# Substitutions in a minibinder against a MarR-type protein

A helical arginine, met by both acidic and aromatic binder side chains, marked the binding site on the target, an HTH marR-type domain-containing protein from Pseudomonadota. All structures and binding outcomes were computed, not measured.

Target sequence: MRVRDDDLDAVTTIDHDDGDIGEIKDIVGFHIRLAHGACYRHFTETFTELELTQKQVSVMWLVADHPGISQIDLGQRLRMDRATTMTIINRLQARHFLRREKSPTDGRKQALYLTPQGEAMLAEAKLAIREHENWVKSRFTDAEVKTLVELLARIHE

Starting 86-residue minibinder: REAVLAKYGLTDEEYDYIFDAVFDRLTDGYPVSEAEDANLEIYESLKAIARDFGREYMEPRGISVEAVLAVAEDVWEHFKELVAAQ

Predicted starting complex, target first:
Amino acid sequence: MRVRDDDLDAVTTIDHDDGDIGEIKDIVGFHIRLAHGACYRHFTETFTELELTQKQVSVMWLVADHPGISQIDLGQRLRMDRATTMTIINRLQARHFLRREKSPTDGRKQALYLTPQGEAMLAEAKLAIREHENWVKSRFTDAEVKTLVELLARIHE
Amino acid sequence: REAVLAKYGLTDEEYDYIFDAVFDRLTDGYPVSEAEDANLEIYESLKAIARDFGREYMEPRGISVEAVLAVAEDVWEHFKELVAAQ
């Protein structure tokens, strides 16, 4: 049995030296970071006219879905520390989008609710979120969107 | 707050939005619970955040980067209070 002289074929001598972003262009994490940045920028532009932040919208939405939720439970669901959660709730209350009432099950705790103004603002924010989601999905077929969501979920599950 | 509003001619709504937007961005990079102190590194990052936010989102609306930086100083005082209180 002989060793082939051509075991050093073009595949062996080919590398992905791409000059400007060579090997990094094959790195999944690099593309995820770039995609996240693009989504974040578009999302922020979409909400600028509403003068709401992503965290503010997330808080209002969760309160709408769970009327009476406590500040502690809200922060835990959103993965936000207590100081940040308190700041956001206080800012939304000052803008008259949230209100506090004494909890019916624990008078020492405060239950959070949207005001009518908060409900109207959340409805506008939901329309903007739908527009943002369509902007993202417009780059893909429906089948590609389903695959993309499934694959990304494998990373963070 | 009152001095920044008067000096830069900001409405309450403009000031509040800038404050909230800068605070959100700062705490994304530096969660209060993870900060041991309110150090120079965090302060320099806040200034970069405020400048970038001002240039990209506020200047098109007629609000100067200098106004955004002034609001960011109030964000810094609040962040320092939160870190000290934990």
């Amino acid at each position: 049995m002989r060793v082939r002289d051509d075991d050093l074929d073009a595949v062996t001598t080919i590398d992905h030296d791409d000059g400007d972003i060579g090997e990094i262009k094959d790195i999944v994490g690099f593309h995820i970071r770039l995609a996240h940045g693009a989504c974040y920028r578009h999302f922020t532009e979409t909400f600028t006219e509403l003068e709401l932040t992503q965290k503010q919208v997330s808080v209002m939405w969760l309160v709408a879905d769970h009327p009476g939720i406590s500040q502690i439970d809200l922060g835990q669901r959103l993965r936000m520390d207590r100081a940040t959660t308190m700041t956001i709730i206080n800012r939304l209350q000052a803008r008259h989008f949230l209100r506090r009432e004494k909890s019916p099950t624990d008078g020492r705790k405060q239950a959070l609710y949207l005001t009518p103004q908060g409900e109207a603002m959340l409805a506008e924010a939901k329309l903007a979120i739908r527009e943002h989601e369509n902007w993202v999905k417009s780059r893909f077929t429906d089948a590609e969107v389903k695959t993309l969501v499934e694959l990304l979920a494998r990373i963070h599950e | 707050r009152e001095a920044v509003l008067a000096k830069y001619g900001l409405t309450d709504e403009e000031y509040d939005y800038i404050f909230d937007a800068v605070f959100d961005r700062l705490t994304d990079g530096y969660p209060v619970s993870e900060a041991e102190d309110a150090n120079l590194e965090i302060y320099e990052s806040l200034k970069a955040i405020a400048r970038d936010f001002g240039r990209e989102y506020m200047e098109p609306r007629g609000i100067s980067v200098e106004a955004v930086l002034a609001v960011a100083e109030d964000v810094w005082e609040h962040f320092k209070e939160l870190v000290a209180a934990q």

Binder helix 2 ran past this arginine, Arg91, and past target Glu51, Thr53 and Lys55, while the following loop reached target Asp81. Each step modified the current lead, initially the starting design, and was compared with it.

## p.Phe23Tyr and p.Val32Leu

In the variant carrying p.Phe23Tyr and p.Val32Leu, predicted recognition of the target was poorer, and neither substitution was kept. Phe23 in binder helix 2 had rested against target Thr84 and Thr87, and loop residue Val32 against target Ala83. The variant could not be placed reliably, and the effects of the two enlargements could not be separated.

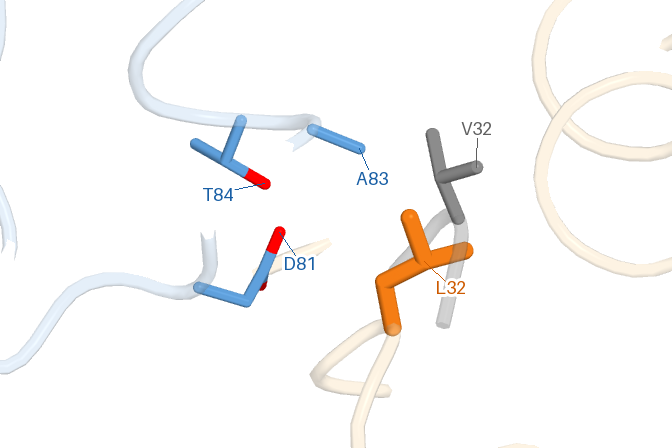
The p.Val32Leu site, with the old side chain gray, the new one orange, and target Asp81, Ala83 and Thr84 blue. These views use one predicted model apiece and draw its polar contacts as dashes; the description keeps to bonds found in a majority of the models.

## p.Thr27Gln

With p.Thr27Gln, the design was predicted to bind far more loosely. Thr27 in binder helix 2 had hydrogen-bonded to target Lys55. The longer glutamine may have fitted poorly, although no dependable pose emerged to show this. Threonine stayed.

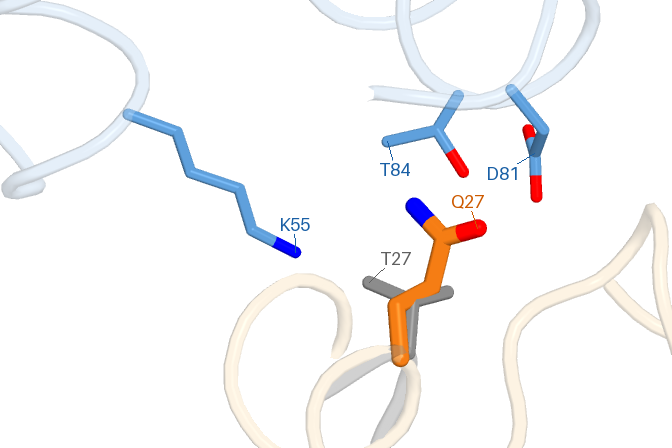
The p.Thr27Gln variant laid onto the earlier pose, beside target Lys55, Asp81 and Thr84.

## p.Phe19Trp

The p.Phe19Trp variant seemed, in the model, to bind more strongly and became the current lead. In binder helix 2, phenylalanine had lain against target Arg91, whereas tryptophan also reached Thr87. The broader ring plausibly covered more surface, outweighing the lost hydrogen bond from binder Thr27 to target Lys55.

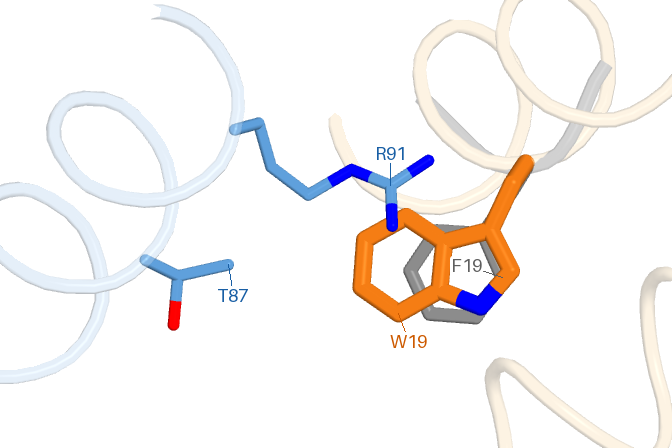
The p.Phe19Trp site with target Thr87 and Arg91.

## p.Trp19Glu

The substitution p.Trp19Glu was predicted to leave binding about unchanged, so tryptophan remained. Glutamate traded ring packing against target Thr87 and Arg91 for a salt bridge to Arg91, and binder Phe23 lost its packing with target Thr84. Charge pairing apparently compensated for the lost surface.

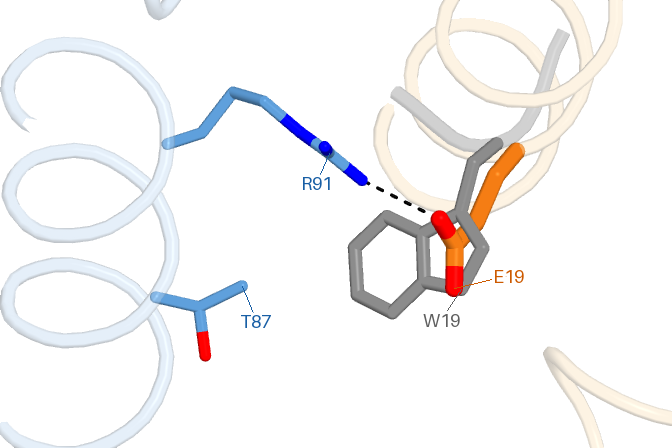
The p.Trp19Glu site with target Thr87 and Arg91.

## p.Ser33Tyr

In the p.Ser33Tyr variant, computed recognition was poorer than in the current lead. Ser33 in the binder loop had touched target Asp81 and hydrogen-bonded to it through the backbone. Tyrosine kept the contact but lost the bond, perhaps because its bulk shifted the loop, and was dropped.

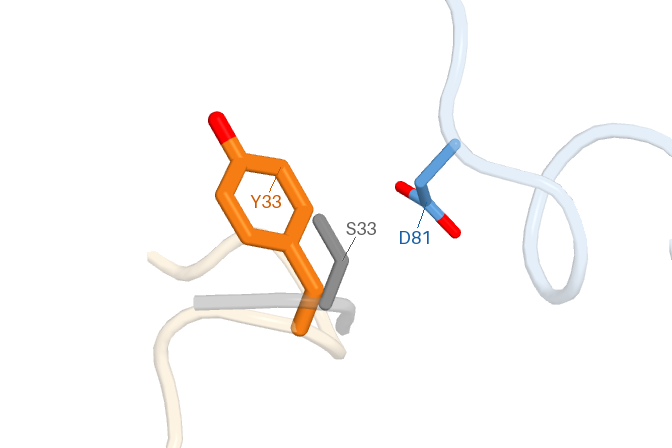
The p.Ser33Tyr site with target Asp81.

## p.Ser33Ala

With p.Ser33Ala, the design was expected to bind much like the current lead, which was retained. Alanine preserved both the packing and the backbone hydrogen bond with target Asp81, suggesting that small size mattered more here than the serine hydroxyl.

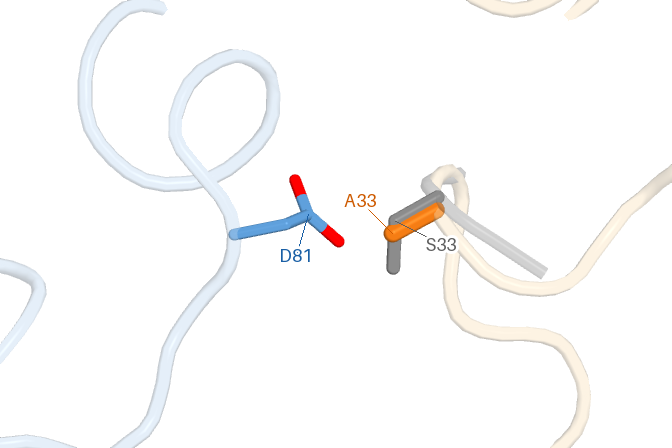
The p.Ser33Ala site with target Asp81.

## p.Asp24Ser

The p.Asp24Ser variant appeared, by prediction, to bind far less strongly and was set aside. Asp24 in binder helix 2 had hydrogen-bonded to target Thr53 and the Lys55 backbone while pairing with that lysine's charge. The variant had no reliable pose, but serine was probably too short, and lacked the charge, to sustain this network.

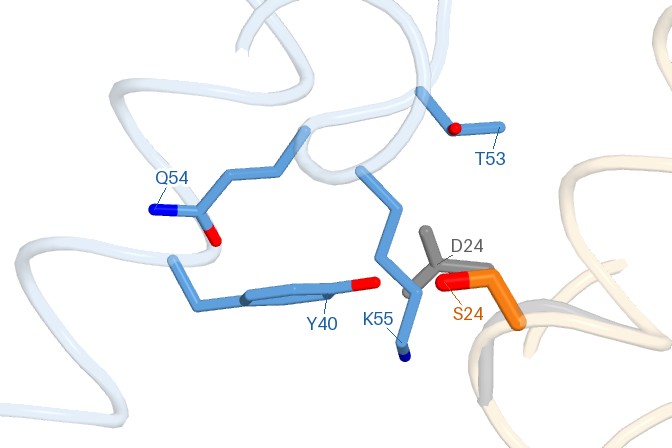
The p.Asp24Ser variant laid onto the earlier pose, beside target Tyr40, Thr53, Gln54 and Lys55.

## p.Asp16Asn

At this step, p.Asp16Asn was predicted to leave binding essentially unchanged. The salt bridge from Asp16 in binder helix 2 to target Arg91 gave way to a backbone hydrogen bond. A neutral polar residue thus seemed adequate, although aspartate was carried forward.

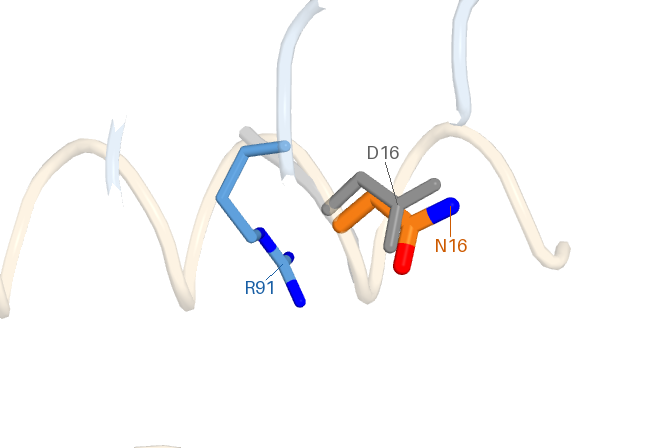
The p.Asp16Asn site with target Arg91.

## p.Glu13Ser

In the p.Glu13Ser variant, predicted recognition improved, making it the current lead. Glu13, early in binder helix 2, had only grazed target Glu51, whereas serine hydrogen-bonded to it. Replacing a like charge with a hydrogen-bond donor probably helped. The bond from binder Thr27 to target Lys55 also returned.

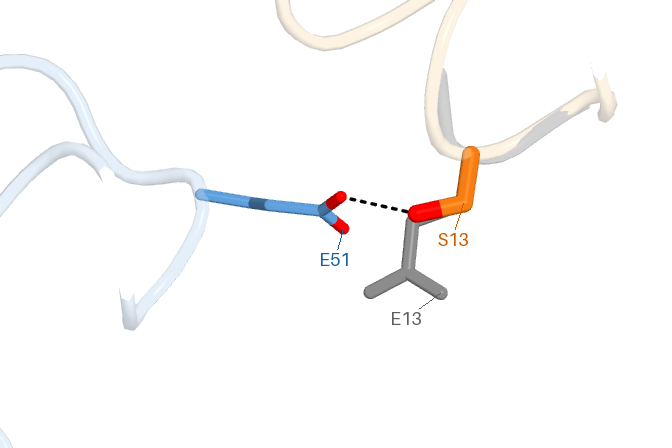
The p.Glu13Ser site with target Glu51.

## p.Leu5Ile and p.Glu56Arg

With p.Leu5Ile and p.Glu56Arg together, modelled binding was tighter, and both entered the current lead. Neither residue at position 5, in binder helix 1, contacted the target steadily. In helix 3, Glu56 had by now only brushed target Arg41, and arginine lay against it despite their like charges. Binder Arg25 gained packing with target Tyr40, while binder Tyr17 lost it with target Leu52. These contacts did not clearly explain the gain, and neither substitution could be credited alone.

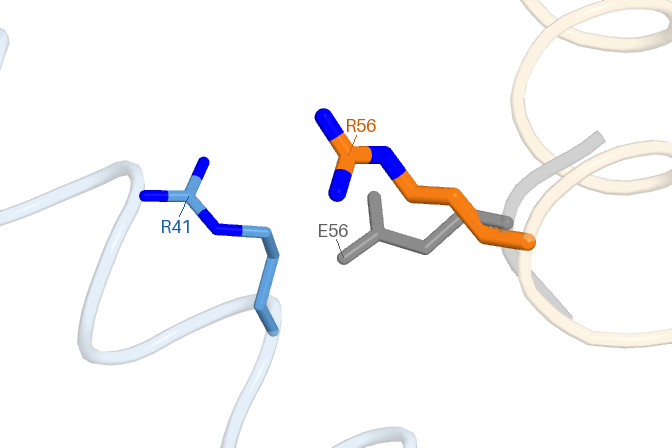
The p.Glu56Arg site with target Arg41.

## p.Tyr17Lys and p.Asp24His

The variant combining p.Tyr17Lys and p.Asp24His seemed, computationally, to bind far less strongly and was discarded. Tyr17 in binder helix 2 had hydrogen-bonded to target Thr48 and rested against Thr48 and Glu51. No trustworthy pose was obtained. Disruption of the Asp24 network around target Lys55 was a likely contributor, but the tyrosine's loss may also have mattered.

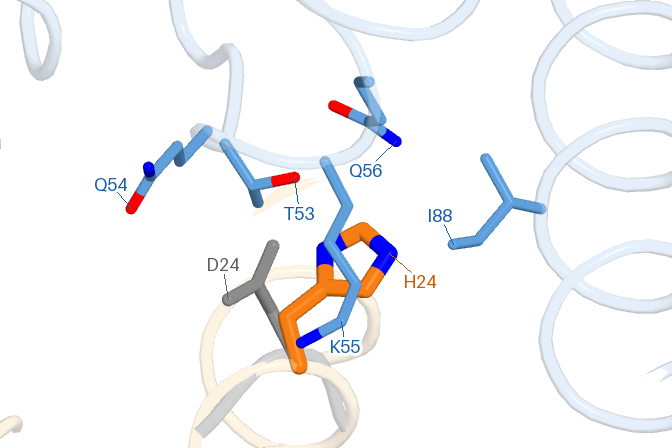
The p.Asp24His site laid onto the earlier pose, beside target Thr53, Gln54, Lys55, Gln56 and Ile88.

## p.Glu14Asn and p.Ala21Gln

Together, p.Glu14Asn and p.Ala21Gln were predicted to make little difference to binding and were not adopted. In binder helix 2, position 14 lost a faint contact with target Glu51. Ala21 had skimmed target Thr53, and glutamine added only glancing contacts with Thr44 and Leu52. A new hydrogen bond from binder Asp28 to target His36 may have offset contacts lost by binder Tyr17 and Phe23 with target Thr48 and Thr84, respectively.

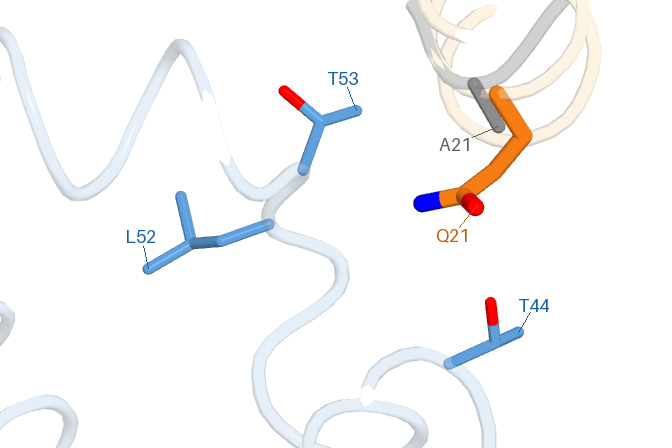
The p.Ala21Gln site with target Thr44, Leu52 and Thr53.

## p.Asp16Leu

In the p.Asp16Leu variant, modelled recognition was poorer, so aspartate stayed. Leucine replaced the salt bridge to target Arg91 with packing, and binder Trp19 lost its packing against that arginine as binder Asp20 gained some. Since asparagine had been tolerated, lost polarity or disturbed neighbours seemed likelier causes than lost charge alone.

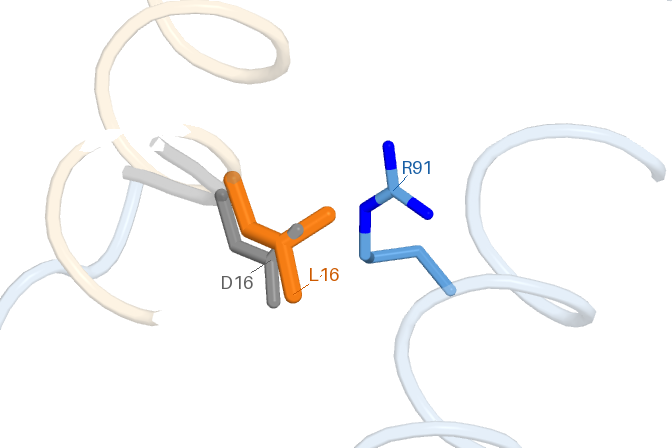
The p.Asp16Leu site with target Arg91.

## p.Arg61Lys

With p.Arg61Lys, predicted binding resembled that of the current lead, which stood. Arg61, in a binder loop, had formed a salt bridge with target Glu51, whereas lysine scarcely reached target Thr48. Binder Tyr17 regained packing with target Leu52, so the bridge was perhaps dispensable or compensated.

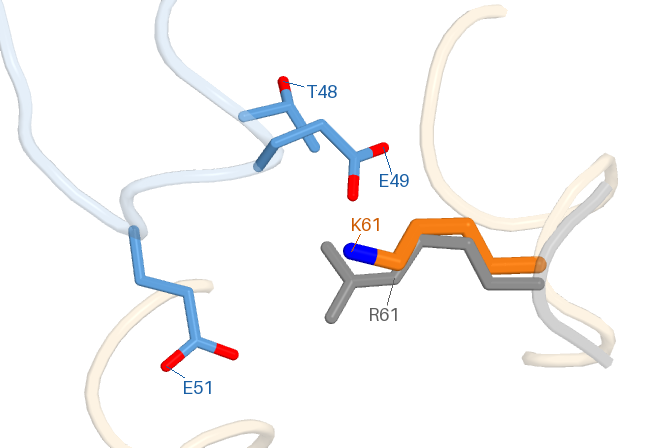
The p.Arg61Lys site with target Thr48, Glu49 and Glu51.

## p.Thr27Gln and p.Val32Gln

The variant with p.Thr27Gln and p.Val32Gln appeared, in the model, to bind far less strongly and was rejected. Binder Thr27 had lightly touched target Lys55 and Thr84, and glutamine hydrogen-bonded to Thr84. Binder Gln32 bonded to and lay against target Asp81, but valine's packing with target Ala83 disappeared, as did the backbone bonds from binder positions 32 and 33 to Asp81. The loop may have been unseated, although p.Thr27Gln alone had already been very costly.

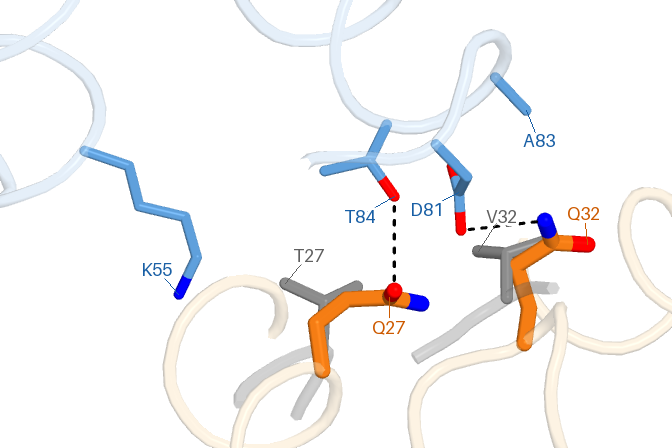
The p.Val32Gln and p.Thr27Gln sites with target Lys55, Asp81, Ala83 and Thr84.

## p.Asp24Lys

The substitution p.Asp24Lys was predicted to weaken binding greatly and was not kept. Lysine put a positive charge where aspartate had engaged target Thr53 and Lys55. Repulsion and lost hydrogen bonds were plausible causes, though the variant's placement remained uncertain.

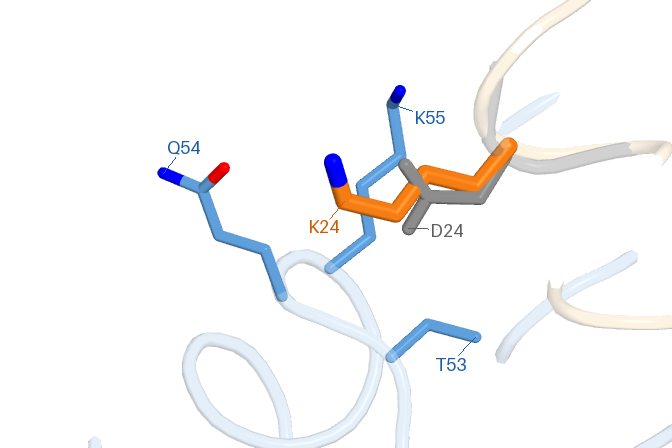
The p.Asp24Lys variant laid onto the earlier pose, beside target Thr53, Gln54 and Lys55.

## p.Tyr17Arg and p.Arg25Ile

In the variant carrying p.Tyr17Arg and p.Arg25Ile, predicted recognition was poorer, and neither was retained. Ile25 in binder helix 2 preserved packing with target Tyr40. Binder Arg17 lost tyrosine's contacts with target Thr48 and formed a salt bridge with target Glu51, while binder Arg61 lost its own. The new bridge may merely have displaced the old one, but neither substitution was tested alone.

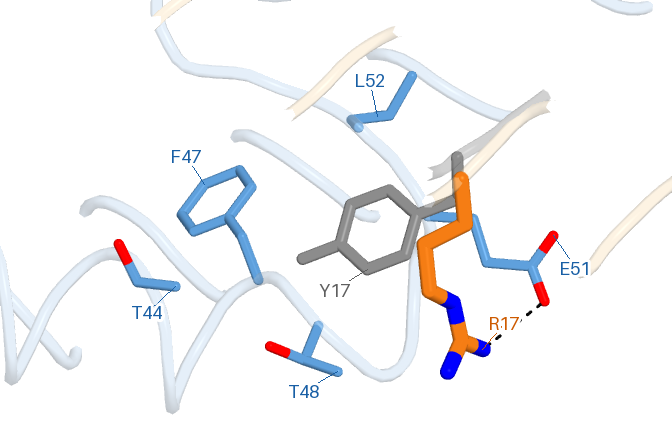
The p.Tyr17Arg site with target Thr44, Phe47, Thr48, Glu51 and Leu52.

## The design with p.Leu5Ile, p.Glu13Ser, p.Phe19Trp and p.Glu56Arg

The best design overall carried these four substitutions and ranked far above the start in predicted binding.

Final sequence: REAVIAKYGLTDSEYDYIWDAVFDRLTDGYPVSEAEDANLEIYESLKAIARDFGRRYMEPRGISVEAVLAVAEDVWEHFKELVAAQ

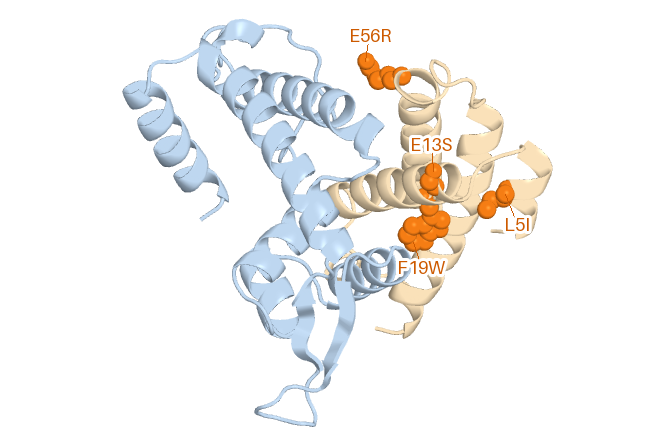
The final complex, with the target pale blue, the binder pale orange and side chains differing from the start as orange spheres.

## What the predictions favored

The predictions favored an interface carried by binder helix 2, above all an aspartate at position 24 facing target Thr53 and Lys55. Every variant that replaced it fared far worse. Around target Arg91, they favored tryptophan or glutamate over phenylalanine at binder position 19, and aspartate or asparagine over leucine at 16. Binder Asp20 paired with target Arg91 and Arg95, and binder Asp28 with target Lys55, but neither was varied.

Near target Glu51, serine was preferred to glutamate at binder position 13. Beside target Asp81, serine or alanine at binder position 33 preserved the backbone hydrogen bond. Support for binder Ile5, Tyr17, Phe23, Arg25, Val32 and Arg56 came only from paired substitutions and was less certain. The clearest changes to avoid in the binder were loss of Asp24, glutamine at 27, leucine at 16 and a bulky ring at 33.